Side-chain substitutions in a minibinder against a polyubiquitin-like protein

The starting design is a 65-residue minibinder that lays its strands against the strands and loops of a polyubiquitin-like protein from jawed vertebrates (Gnathostomata). The structures are computed, and every verdict on binding is a prediction from a modeled interface, not a measurement.

Target: MGKIFQVIIYGLRDEKIIIDLGSTEEEMNNTTVLELKTKIVLRLPGNSDSPEDLRLIFANKELKDSAKLSDYQIKDNSVILMILRLPGKN

Starting design: SLRFIRLDLPDGTRVYVAIEEDDNGYEDIYLALKVNGRLLVLYPNSDSDDYYSREYDVPESEILQ

The predicted pose of the binder on its target:
Amino acid sequence: MGKIFQVIIYGLRDEKIIIDLGSTEEEMNNTTVLELKTKIVLRLPGNSDSPEDLRLIFANKELKDSAKLSDYQIKDNSVILMILRLPGKN
Amino acid sequence: SLRFIRLDLPDGTRVYVAIEEDDNGYEDIYLALKVNGRLLVLYPNSDSDDYYSREYDVPESEILQ
Repeated sequence: MGKIFQVIIYGLRDEKIIIDLGSTEEEMNNTTVLELKTKIVLRLPGNSDSPEDLRLIFANKELKDSAKLSDYQIKDNSVILMILRLPGKN
Repeated sequence: SLRFIRLDLPDGTRVYVAIEEDDNGYEDIYLALKVNGRLLVLYPNSDSDDYYSREYDVPESEILQ
């Protein structure tokens, strides 16, 4: 069994999601932030439909959708904070 | 109204966020940085990928965890 590169997604309400980013460092480094957000949304319980509602923070920087994970020096087992904003109407 | 939360992440990183609630109960969440004992709240610029900031003097006892 080969190595799986992963990141740990931590939410404001003690949510924890582990996202697999591939079997090579090249696959992880070339993953865009938008691709990561898409993978996260697929793992959330069914109250989140859009990567645009998801904000990711690493090393106290908000990650931009078009950047690659390597642009922020994100590595295997890095911890990334997610902020999920739910629409409130009341 | 504006309130502040501190998160202690498993990798040892400490993250502050500011939550701004409007009169309709809608909440906006912003990243904050702890600088010289004060919180520097970062507001995104709509025209660029940078931020402008506002500083708040918030006692640690008023920051929720």

Binder residues L7, L9 and V15, on the first two strands, and P10 and D11, in the loop between them, cover a hydrophobic patch formed by target Y10, L12, V79 and L81. On the binder's third strand, Y26 meets target R85 and G88, I29 meets R55 and I83, and L31 and L33 rest against N60. Binder Y51 hydrogen-bonds to target E62. Each design is made from, and compared with, the best so far, called the template.

1. Swap in L31K and the binder is predicted to end up weaker. L31, on strand 3, lies against target I57 and N60, while the lysine variant cannot be placed reliably. A charged side chain is probably a poor partner for the nonpolar I57.

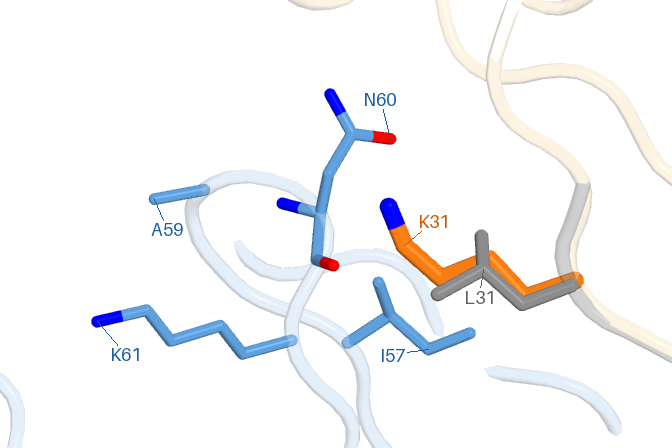
L31K laid onto the template's pose near target I57, A59, N60 and K61, with the old side chain gray, the new one orange and target residues blue. Dashes in these pictures mark polar contacts in a single prediction; the discussion ignores those that don't recur across predictions.

2. The E27D variant is a weaker predicted binder than the template. Binder E27 only grazes target R85, and the variant with the shorter acid has no dependable pose. So faint a contact does not explain the loss.

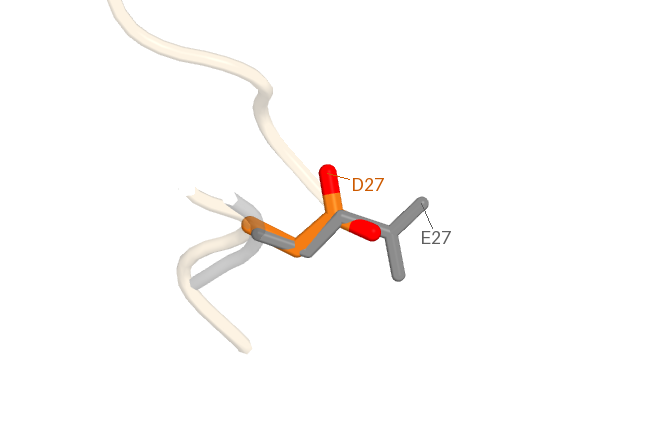
E27D laid onto the template's pose, with no target residue close enough to draw.

3. For I29Q, the computed verdict is favorable. Glutamine keeps isoleucine's contact with target I83 and its backbone hydrogen bond to R55, while also touching L12 and hydrogen-bonding to the backbone of L84. Its amide likely helps by satisfying a backbone polar group, which isoleucine's side chain cannot do. Binder R14 also gains a backbone hydrogen bond to target N60. This design becomes the template.

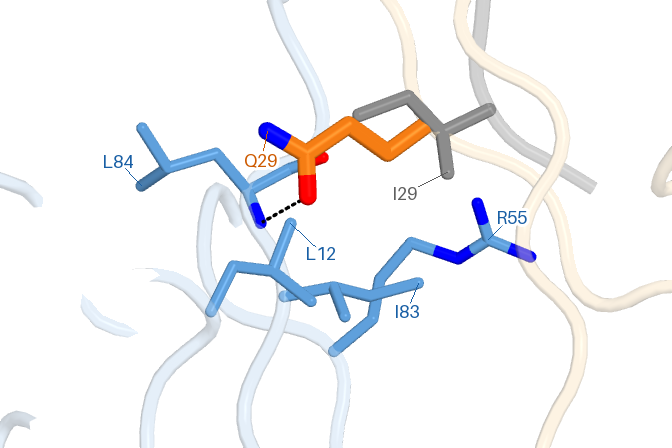
I29Q with target L12, R55, I83 and L84.

4. With D11L installed, the binder is expected to be far inferior. Loop residue D11 sits against target V79, and the leucine variant finds no clear placement. Leucine might seem the better match for valine, but aspartate often stabilizes turns and may be shaping this loop.

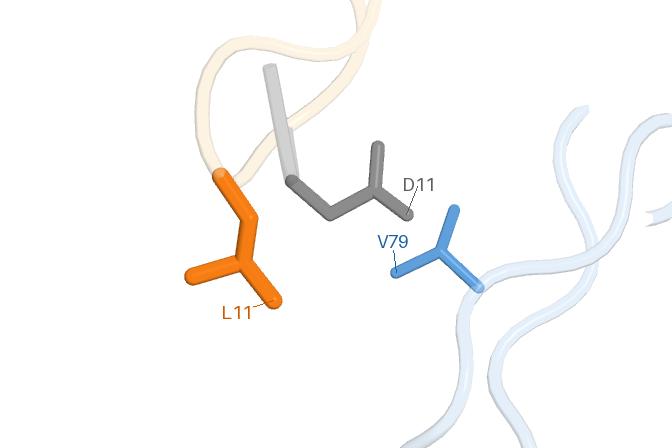
D11L beside target V79.

5. The modeled interaction of the I5K variant loses much strength against the template. I5, on strand 1, touches target L12, and with lysine the binding position becomes uncertain. This template seems to accommodate the longer, charged chain poorly, though the contacts do not show why.

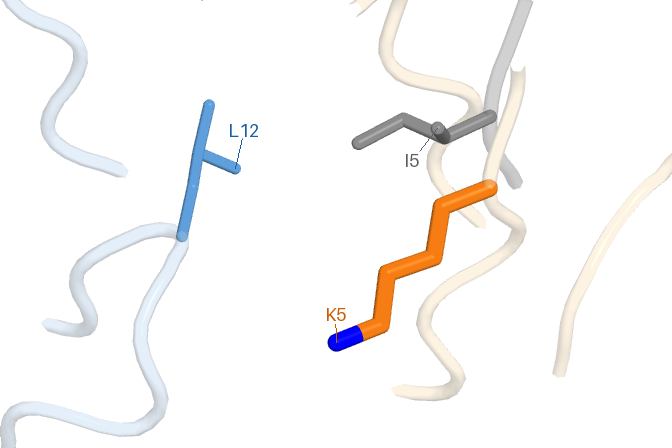
I5K beside target L12.

6. Swap in S46E and predicted binding ends up much like the template's. Neither residue holds a lasting contact with the target from this loop, so the added charge presumably has little to act on. The template keeps serine.

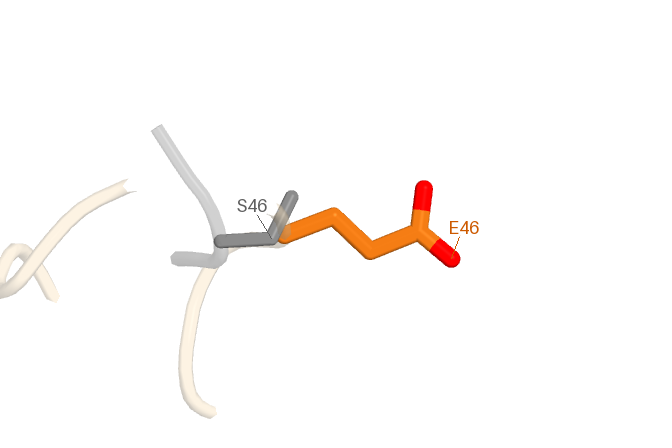
S46E, with no target residue near enough to show.

7. The D50E variant is about the same as the template in computed binding. The charge is conserved, and neither acid engages the target consistently from this loop. The substitution is not carried forward.

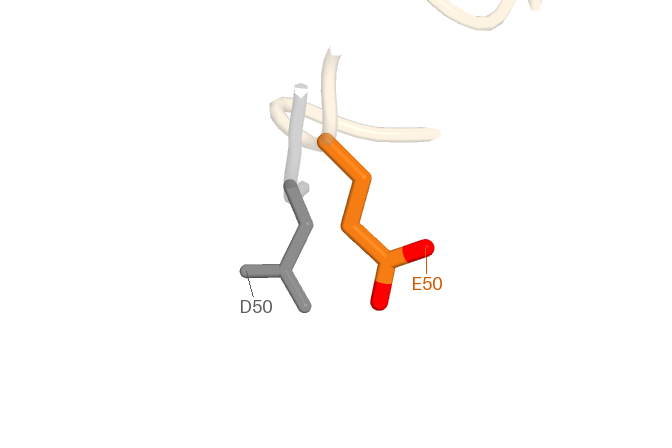
D50E, with no target residue within drawing range.

8. For L7V, the predicted verdict is strongly favorable. L7, on strand 1, presses against target L12 and L81, whereas valine only brushes them. The gains appear elsewhere: binder V17 now meets target I83, binder Y30 meets R55, and binder L31 meets K61. The smaller side chain plausibly lets the neighboring strands settle closer, so a residue can help by touching less. The template is now L7V/I29Q.

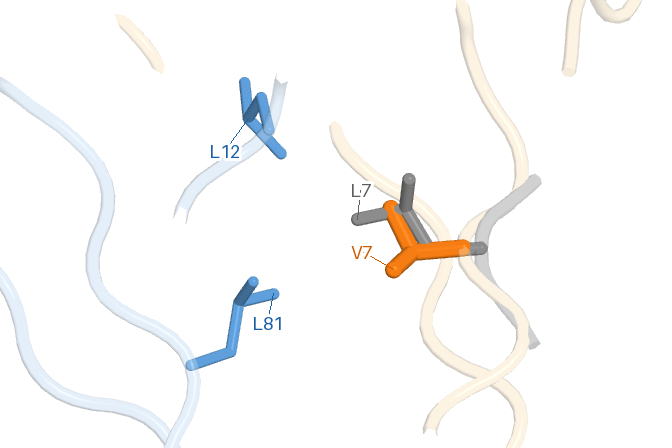
L7V with target L12 and L81.

9. With Q29I installed, the binder is predicted to be inferior. Returning to isoleucine preserves the backbone hydrogen bond to target R55 and the contact with I83, but gives up glutamine's packing and hydrogen bonds with L84. The binder shifts, its V17 leaving target L12 and I83 and its Y30 leaving R55. Glutamine, which is retained, appears to anchor the surrounding interface.

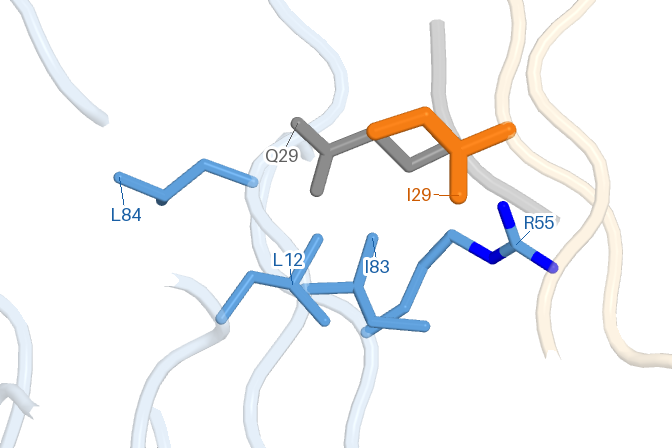
Q29I with target L12, R55, I83 and L84.

10. The modeled interaction of the I5K variant gains strength over the template. Lysine lies against target L12 as isoleucine does, probably through its hydrocarbon stem, and binder N45 gains a backbone hydrogen bond to target N90. The same substitution fares badly in design 5, and the backgrounds differ only by L7V, so valine may seat the binder in a way that suits lysine. The template becomes I5K/L7V/I29Q.

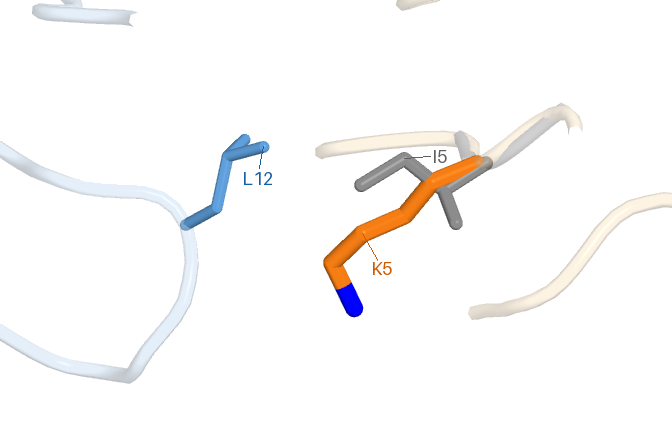
I5K next to target L12.

11. Swap in Q29R and the binder is expected to end up far weaker. Arginine keeps the backbone hydrogen bond to target R55 and touches L12, but loses I83 and every link to L84. Next door, binder D28 loses its salt bridge with target R55, its contact with R85 and its hydrogen bond to the L86 backbone. Arginine is probably too long here, and its charge may sit poorly near the target's own arginines.

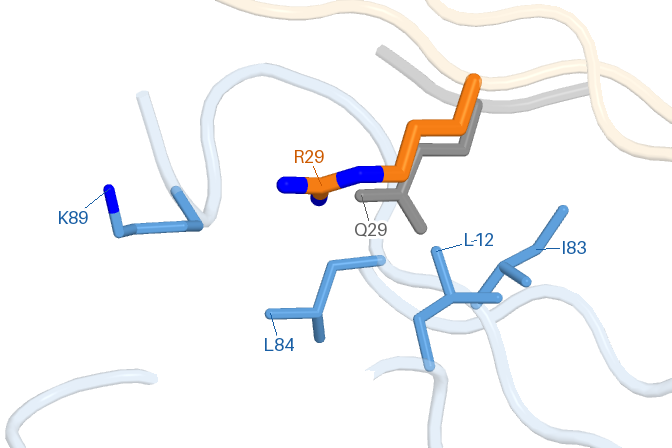
Q29R with target L12, I83, L84 and K89.

12. The V15M variant is a much weaker predicted binder than the template. V15, on strand 2, rests on target L81, and the methionine variant yields no trustworthy arrangement. Both residues are nonpolar, which suggests that shape matters: compact, branched valine suits a strand, while methionine may crowd the interface.

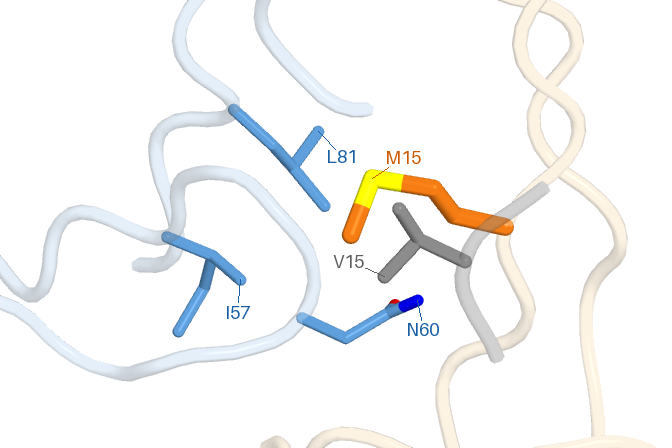
V15M with target I57, N60 and L81.

13. For D11L on the present template, the computed verdict is again strongly unfavorable. Aspartate still touches target V79, and the leucine variant still lacks a reliable pose. A large loss in both backgrounds supports the idea that the loop itself depends on aspartate.

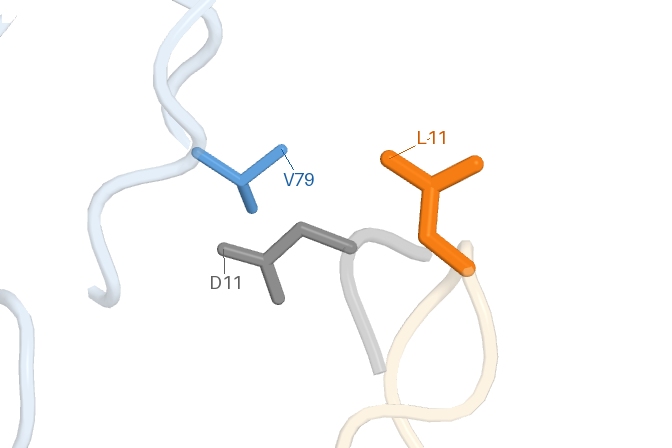
D11L next to target V79.

14. With P10K installed, the binder is predicted to be far inferior. P10 nestles against target Y10 and V79, whereas the lysine variant cannot be positioned with confidence. Proline likely supplies both a rigid turn and a nonpolar ring to set against tyrosine, and flexible lysine offers neither.

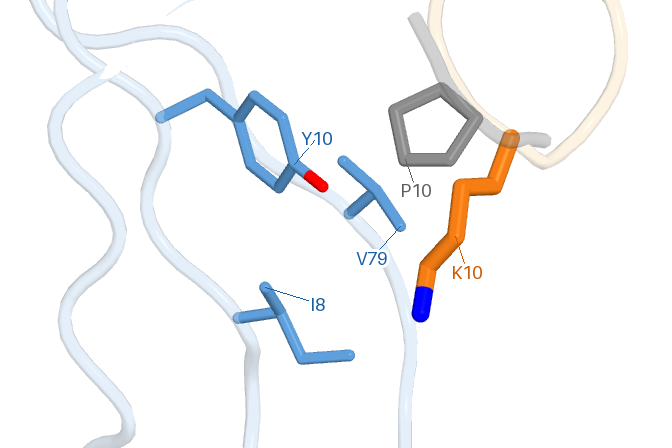
P10K with target I8, Y10 and V79.

15. The modeled interaction of the Q29I variant, now with K5 present, loses strength against the template. Isoleucine touches target L12 and I83 and keeps the backbone bond to R55, but the links to L84 vanish. The binder moves again, costing V17 its contacts with target L12 and I83, and D28 its salt bridge with target R55. As in designs 9 and 11, losing the hold on L84 accompanies losses nearby.

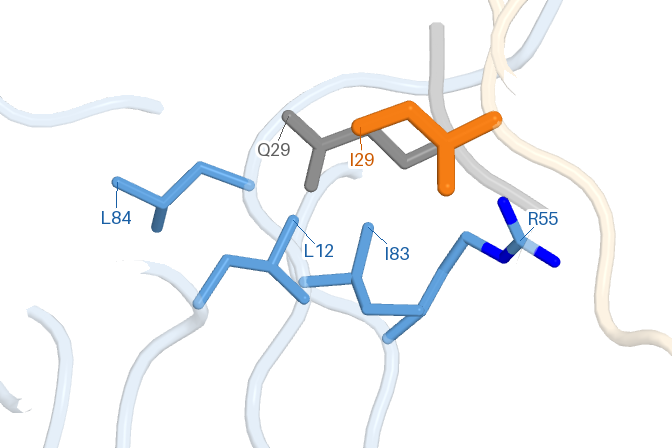
Q29I among target L12, R55, I83 and L84.

16. Swap in Y51E and predicted binding ends up about level with the template's. Tyrosine, on strand 5, hydrogen-bonds to target E62, while glutamate finds no lasting partner. Binder N45 also loses its backbone hydrogen bond to target N90. Both bonds apparently contribute little, and the template stays as it is.

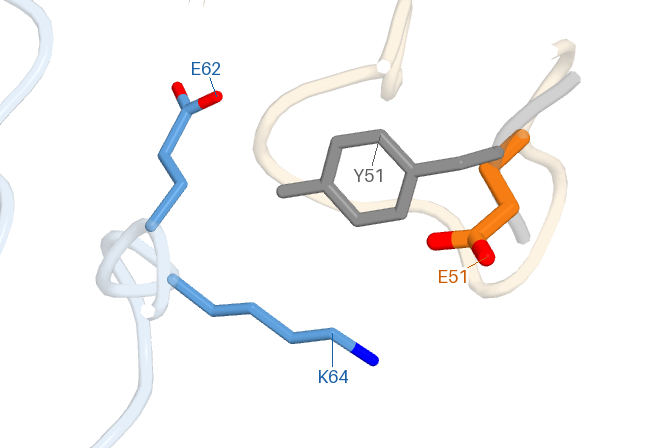
Y51E with target E62 and K64.

17. The N45H variant is essentially no different from the template in computed binding. Loop residue N45 makes a backbone hydrogen bond to target N90, and histidine makes no persistent contact. N90 ends the target chain and may be too mobile to offer much, so this bond alone is unlikely to explain the gain in design 10. Asparagine is kept.

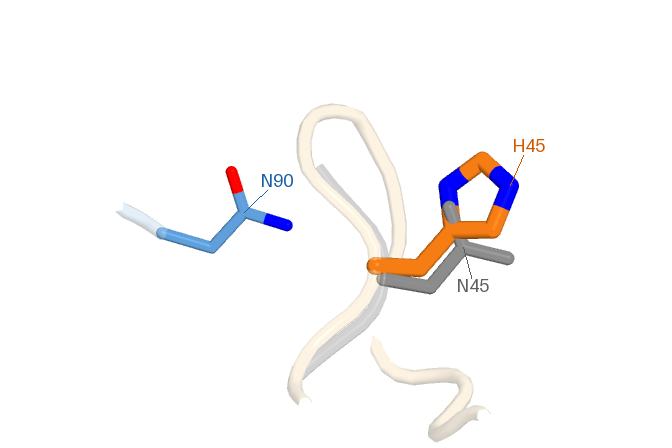
N45H beside target N90.

The best overall is design 10, I5K/L7V/I29Q, which has a confidently modeled interface and is predicted to bind far better than the starting design.

Final design: SLRFKRVDLPDGTRVYVAIEEDDNGYEDQYLALKVNGRLLVLYPNSDSDDYYSREYDVPESEILQ

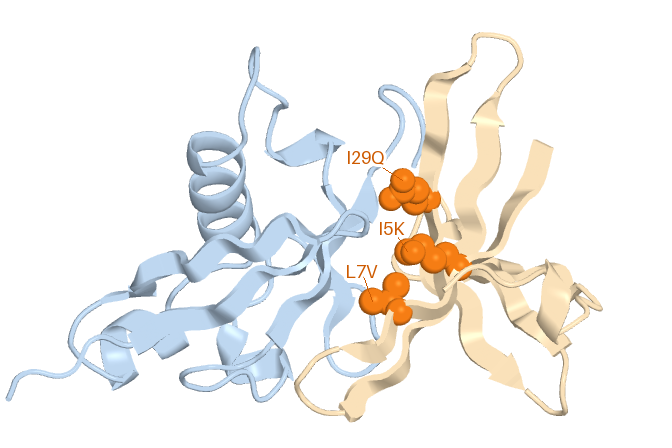
The final complex, with the target pale blue, the binder pale orange and the I5K/L7V/I29Q side chains as orange spheres.

The predictions favor a binder that covers the target's hydrophobic patch of Y10, L12, V79, L81 and I83 without overfilling it. Binder L9, P10, V15 and V17 supply most of this cover, with valine preferred to leucine at position 7 and aspartate to leucine at 11. Lysine at 5 helps alongside V7 but is harmful alongside L7.

Along strand 3, they favor glutamine at 29 to hydrogen-bond with the backbone of target L84, flanked by an acidic D28 paired with target R55 and a nonpolar L31 against target I57. Binder positions 45, 46, 50 and 51 tolerate the substitutions tried. The choices predicted to weaken binding, and so to avoid, are lysine at 10 or 31, leucine at 11, methionine at 15, aspartate at 27, and isoleucine or arginine at 29.